# A nanobody against holo-[acyl-carrier-protein] synthase

Charged side chains and exposed backbone groups are already well served by water, so a binder that covers them must replace the partners it displaces. That is the problem at this site on holo-[acyl-carrier-protein] synthase from Bacillota, where lysines and carboxylates lie among tyrosines and aliphatic residues.

Target sequence: MKITCGTDIIEIDRVKESIEELGEKFIKRVFTDKEIEYCESRKGQKYQHYAGRFAAKEAAFKAISKILDNKYSVCWKDFEIIDDEQGRPYLNLYNVNTKDIESIDISISHCKLYATANVMILFNDYN

Starting nanobody: EVQLVESGGGLVQAGGSLRLFCAASGFTFSTSGMAWLRQAPGKRREWVAYISDDGRTNYADSVRDRFTISRDNAKNTVSLQMNSLKPEDTAIYFCAAARDRVNVALHRESSYAHWGQGTQVTVSS

The two are predicted to dock like this:
């Protein structure tokens, strides 16, 4: 089995500025409706959650890009962060061949200024 | 009692089309991810297509751009439109309900909580 990882860190204020300057078209291009609903439910903390999901999408792309072939065209929404009832994040993939993926794990964290995400992908030797 | 009942299978010539249907009952369909898998003679069951509760889709490379999965949450049905059929598409096709909300490892049988009995699709050359 083989492991890949991806990591990203982003300033929460940069994500906030992008959302405020570019508006709903930016939000709907990057985030799924489920992600928007979750982030907006956090009210005063919404921007840290948007920033965390943005970082998670970047980390996911970095982790999977090592095995992407030329037939795939991926966009922001193809990496979707879904939380369970306890608030633990999961990563769902769309428009990507997941045949060789055995497991994905994801961790998202933030402080006052930054959000970071780590994605680990375990691949089977099926190829 | 949970039931997944497939229909629409049959014999078709290469290049032709078929549409499979799956009727679901006995569980909360509207919040479940659904999939089609297939088993060709002498081969392991393989994943074909997935659709989330809100309509997002994934396809195996071998069927991408030829097959379309769709769902009707009001009727508790999933369908698979199969176009440009090839002899290698010959298999028993199974409808399955995903065990949880995660859409990775779809090739593993343990990812599915419920299975249909299957419907035969035969593509002749």
């Amino acid at each position: 089995m083989k492991i890949t990882c991806g990591t990203d860190i982003i300033e929460i204020d940069r994500v906030k500025e992008s959302i405020e300057e570019l508006g709903e078209k930016f939000i709907k291009r990057v985030f799924t409706d489920k992600e928007i609903e979750y982030c907006e439910s956090r009210k005063g903390q919404k921007y840290q959650h948007y920033a965390g999901r943005f970082a998670a999408k970047e980390a996911a792309f970095k982790a999977i890009s090592k095995i992407l072939d030329n037939k795939y065209s991926v966009c922001w929404k193809d990496f979707e962060i879904i939380d369970d009832e306890q608030g633990r994040p999961y990563l769902n993939l769309y428009n990507v061949n997941t045949k060789d993926i055995e497991s994905i794990d994801i961790s998202i964290s933030h402080c006052k200024l930054y959000a970071t995400a780590n994605v680990m992908i375990l691949f089977n030797d099926y190829n | 009692e949970v039931q997944l009942v497939e229909s629409g299978g049959g014999l078709v010539q290469a290049g032709g089309s078929l549409r499979l249907f799956c009727a679901a009952s006995g569980f909360t369909f509207s919040t479940s991810g659904m999939a089609w898998l297939r088993q060709a003679p002498g081969k392991r069951r393989e994943w074909v297509a997935y659709i989330s509760d809100d309509g997002r889709t994934n396809y195996a490379d071998s069927v991408r751009d030829r097959f379309t999965i769709s769902r009707d949450n009001a009727k508790n049905t999933v369908s698979l439109q199969m176009n440009s059929l090839k002899p290698e598409d010959t298999a028993i096709y199974f409808c399955a309900a995903a065990r949880d909300r995660v859409n990775v490892a779809l090739h593993r049988e343990s990812s599915y909580a419920h299975w249909g009995q299957g419907t035969q699709v035969t593509v002749s050359s």

All structures and binding outcomes here are computed, and none is measured. Numbering runs sequentially along each chain, without an antibody scheme. Each mutant carries several swaps in the binder and is compared with the template, the best design so far, which is initially the starting nanobody.

## The charged patch facing CDR2 and the strands facing CDR3

In the prediction, R56->L + N58->T + A105->Q renders the binder less sticky toward the target. In the template's CDR2 loop, R56 forms a salt bridge with target D78, hydrogen-bonds to the backbone of target K77 and rests against target Y94. Binder N58 bonds to the backbone of target L93. Leucine cannot supply arginine's polar contacts, a plausible cost, although the mutant has no reliable placement in which to check this.

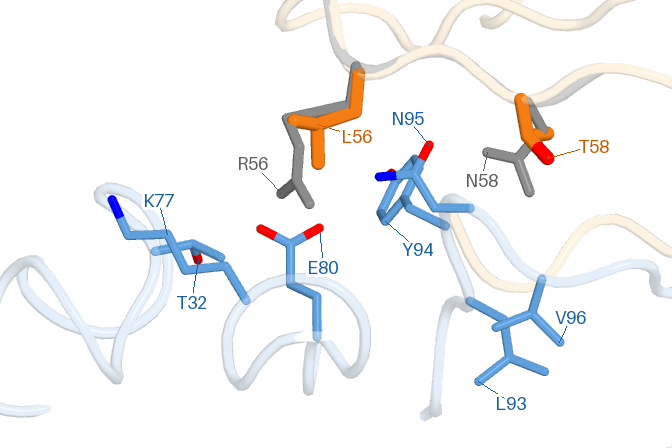
R56->L + N58->T laid onto the template's pose near target K77, L93 and Y94, with old side chains gray, new ones orange and target residues blue. These views use one predicted model apiece and draw its polar contacts as dashes; the description keeps to bonds found in a majority of the models.

With D53->E + R56->K + R101->K, predicted binding goes down. Binder D53 normally pairs with target K34, while binder R101 bonds to the backbone of target D83. Every charge is preserved, but glutamate is longer than aspartate, and lysine lacks arginine's flat array of hydrogen-bond donors. The new contacts are uncertain, yet the result suggests that geometry matters alongside charge.

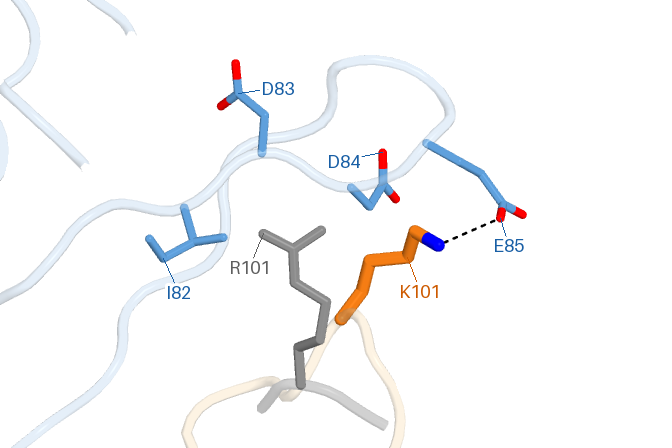
R101->K beside target I82, D83 and D84.

Per the model, R56->M + N103->G + L106->I probably lowers affinity for the target. In the template's CDR3 loop, N103 hydrogen-bonds to target N92 and L93, whereas binder L106 has no consistent partner. The mutant settles into no clear position. Glycine may loosen the loop, and methionine cannot keep the salt bridge of binder R56.

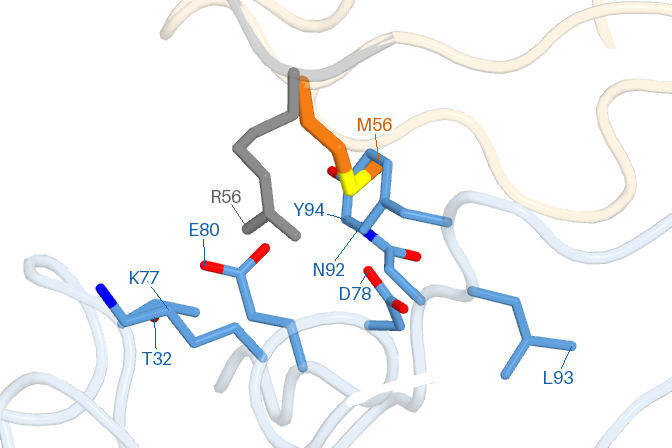
R56->M laid onto the template's pose near target K77, D78 and Y94.

Computed affinity after D54->S + V102->P + A105->F is reduced. Binder D54 pairs with target K34, and binder V102 leans on target Y90. Serine gives up the charge, proline constrains the backbone, and phenylalanine adds bulk where alanine only grazes target I101 and E102. Without a dependable structure, these effects cannot be separated.

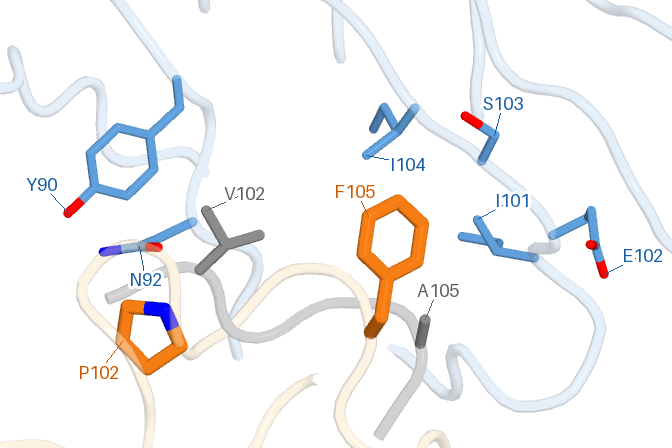
A105->F + V102->P near target Y90, I101, E102 and I104.

The T31->S + R56->M + A105->Y mutant is predicted to bind less strongly. Binder T31 makes no lasting contact and binder A105 very little, so the most evident loss is again the polar network of binder R56. That remains an inference, since the mutant's placement is unresolved. The starting nanobody is still the template.

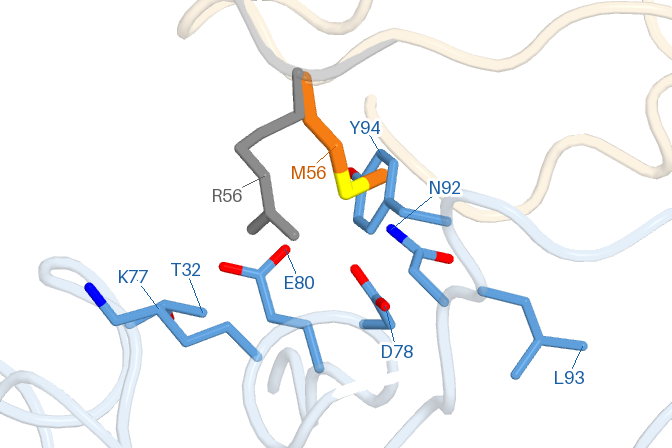
R56->M laid onto the template's pose among target K77, D78, E80 and Y94.

## The surface around target I104 and its flanking contacts

As modelled, V102->T + V104->Y + R108->K renders the binder far stickier toward the target. Where binder V104 touches target I104, the new tyrosine spreads across target I101, S103 and I104 and adds a backbone hydrogen bond with target T98. Binder T102 still meets target Y90, and binder K108 keeps the salt bridge to target E102. The tyrosine's wider coverage is the likeliest explanation, though no mutant isolates it. All three swaps enter the new template.

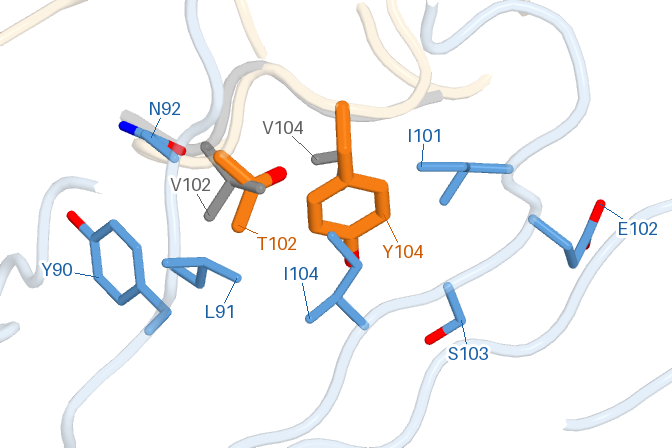
V104->Y + V102->T with target Y90, I101, S103 and I104.

What happens to predicted binding with D54->W + R56->Y + T102->S is that it drops sharply. In this template, binder D54 pairs with target K34 and binder R56 with target E80. Neutral aromatic rings can form neither salt bridge, and serine offers target Y90 less surface than threonine. No trustworthy arrangement emerges to show which loss dominates.

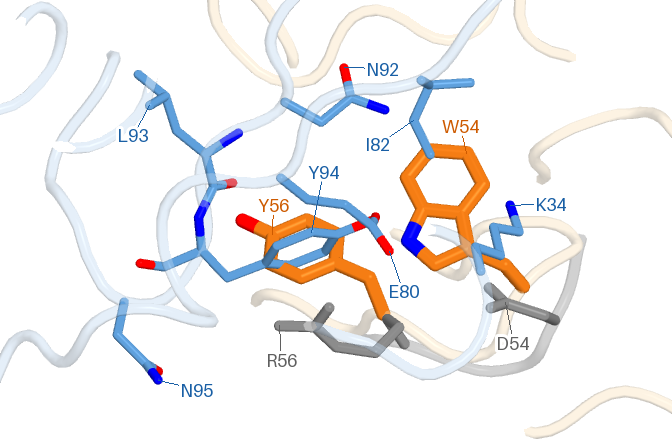
D54->W + R56->Y laid onto the template's pose near target K34, E80 and Y94.

According to the model, D53->Y + T57->M + Y104->S probably lowers affinity greatly. The swaps remove an acidic partner of target K34 and the ring covering target I101, S103 and I104. Binder T57 only brushes target Y94, so the other two losses look more important, although the new contacts cannot be assigned.

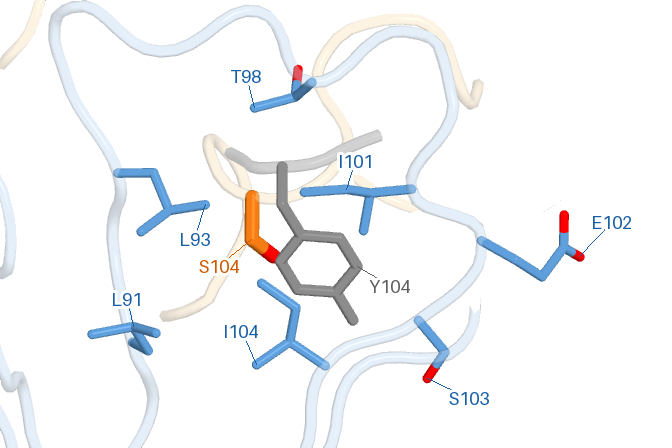
Y104->S near target T98, I101, S103 and I104.

Expected affinity after R101->P + T102->N + Y104->V is greatly reduced. Binder R101 bonds to target D83, lies against target Y90 and uses its own backbone to bond to target N92. Proline has neither its long side chain nor a backbone NH, and may distort this stretch just as valine shrinks the contact nearby. The model finds no convincing fit.

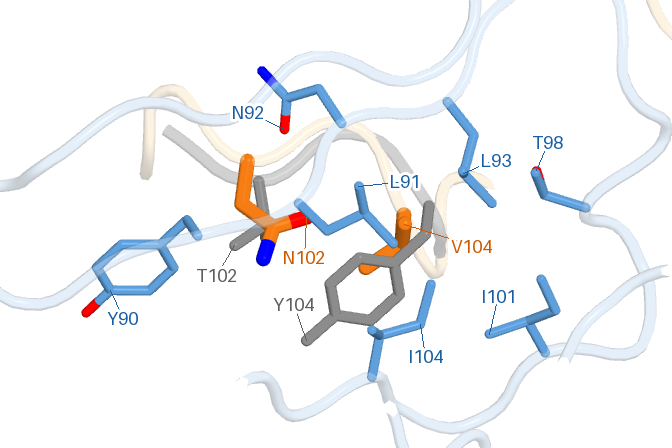
Y104->V + T102->N with target Y90, N92 and I104.

The R101->A + N103->I + Y104->W mutant is expected to bind far less strongly. Binder R101 and N103 both hold CDR3 against target N92 through their backbones. Such bonds can survive a swap in principle, but only if the loop keeps its shape. Branched isoleucine or bulky tryptophan may prevent that, though the bound geometry is undetermined.

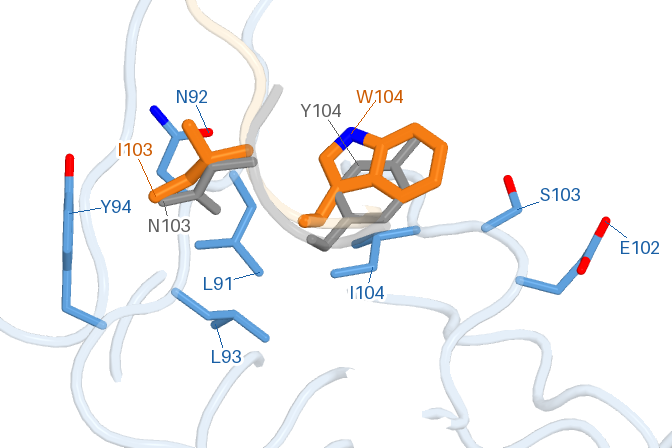
Y104->W + N103->I near target N92, L93 and I104.

In the computed comparison, D54->T + T57->I + Y104->N renders the binder much less sticky. Binder T54 still touches target K34 but loses the salt bridge, and binder I57 only skims target Y94. Binder N104 bonds to the backbone of target L91 and still meets target I104, but gives up target T98, I101 and S103. Apparently the new bond and the removal of a like charge near target E80 do not repay those losses.

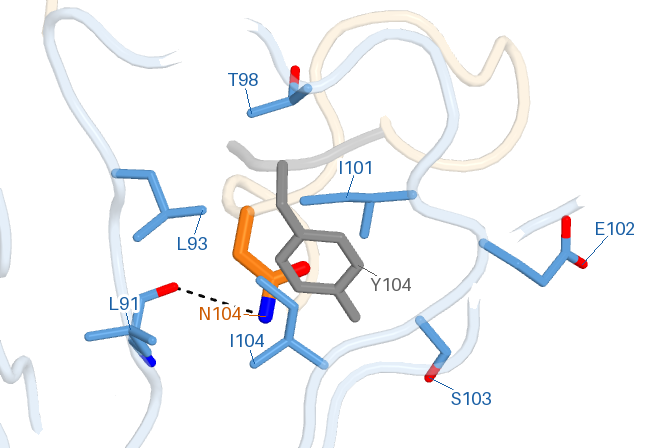
Y104->N among target L91, T98, I101 and I104.

With R56->L + R101->V + Y104->F, modelled binding goes down steeply. Both binder arginines become hydrophobic residues whose side chains cannot pair with target E80 or bond to the backbones of target K77 and D83. Phenylalanine keeps the ring but drops the hydroxyl. With the arginines also gone and no settled structure, the value of that hydroxyl stays unknown.

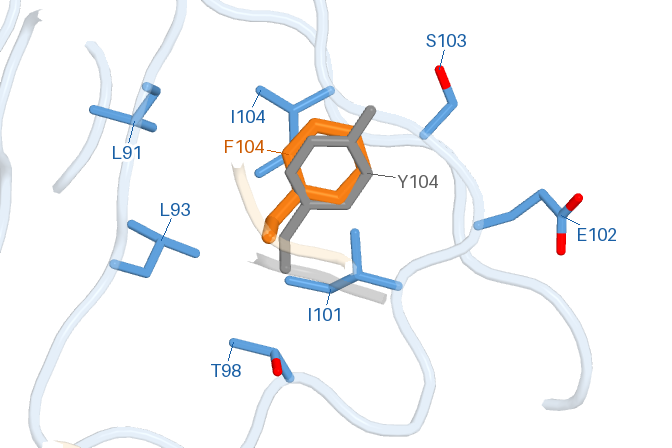
Y104->F beside target T98, I101, S103 and I104.

## The stretch from target Y90 to I104

Per the model, N58->H + T102->R + N103->M probably lowers affinity by a wide margin. Both binder asparagines bond to the backbone of target L93, a job suited to a short amide. Methionine cannot copy it, histidine has a different geometry, and arginine adds bulk beside target Y90. These are chemical expectations only, as the mutant cannot be placed reliably.

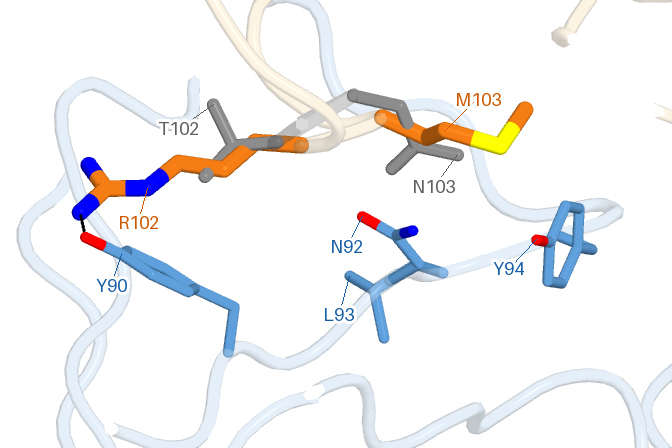
N103->M + T102->R with target Y90, N92, L93 and Y94.

Predicted affinity after T102->V + Y104->V + A105->Y is greatly improved. Binder V102 keeps the contact with target Y90, and binder V104 nestles against target N92, L93 and I104. Where alanine hardly reaches the target, binder Y105 now covers target S103 and I104 and bonds to the latter's backbone. Binder H107 also moves its hydrogen bond from the backbone of target K99 to that of target I101.

Valine and tyrosine seem to share a surface that one ring covers less well. Context matters, since Y104->V and A105->Y each also appear in a poorer mutant that loses an interface arginine. This mutant becomes the template.

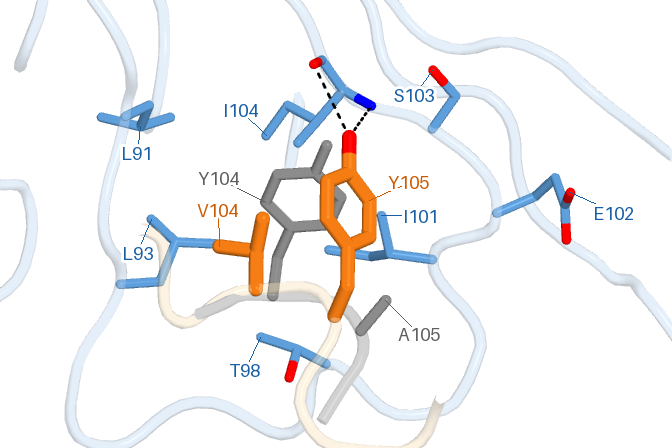
Y104->V + A105->Y near target L93, I101, S103 and I104.

The T57->R + V104->L + H107->E mutant is predicted to bind much less strongly. Binder H107 lies against target K99 and bonds to the backbone of target I101. Glutamate cannot donate a side-chain hydrogen bond and might be repelled by target E102, while leucine may overfill the valine's space. The mutant's contacts are unresolved, and the template stays.

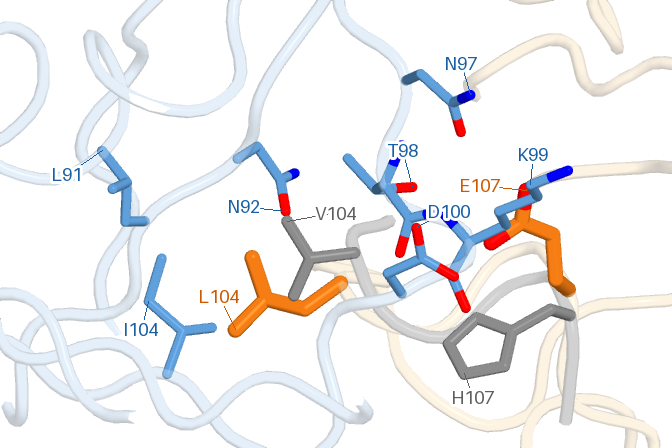
V104->L + H107->E laid onto the template's pose near target N92, K99 and I104.

## The whole interface

The best design overall is the T102->V + Y104->V + A105->Y mutant. It differs from the start only by A105->Y + R108->K, has a confidently modelled interface and is predicted to bind far better.

Final sequence: EVQLVESGGGLVQAGGSLRLFCAASGFTFSTSGMAWLRQAPGKRREWVAYISDDGRTNYADSVRDRFTISRDNAKNTVSLQMNSLKPEDTAIYFCAAARDRVNVYLHKESSYAHWGQGTQVTVSS

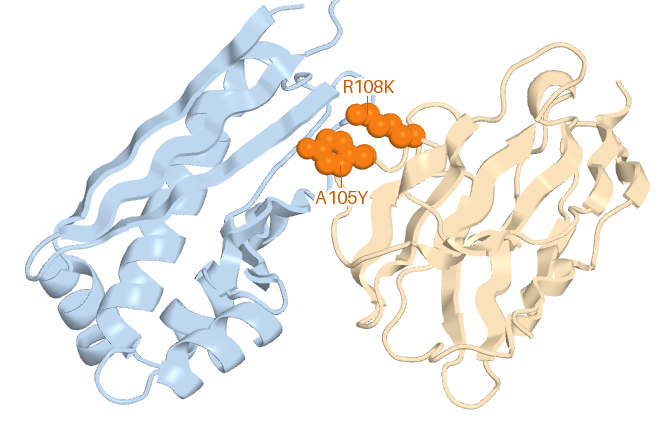
The final complex, with the target pale blue, the binder pale orange and the side chains that differ from the start as orange spheres.

In CDR2, the predictions favor matched charges: aspartates at binder 53 and 54 for target K34, and arginine at binder 56 for target D78 or E80. They also favor side chains that bond to the target's backbone, namely binder N58, R101, N103 and H107. For packing, they favor compact valine or threonine at binder 102, and valine at 104 with tyrosine at 105 around target I104. A positive residue at binder 108 complements target E102.

The predictions disfavor combinations that neutralize the CDR2 charges, replace binder R56 or R101, put proline or glycine into the contacting stretch of CDR3, or leave neither binder 104 nor 105 a tyrosine. Because the swaps come in groups, each single-position preference is an inference.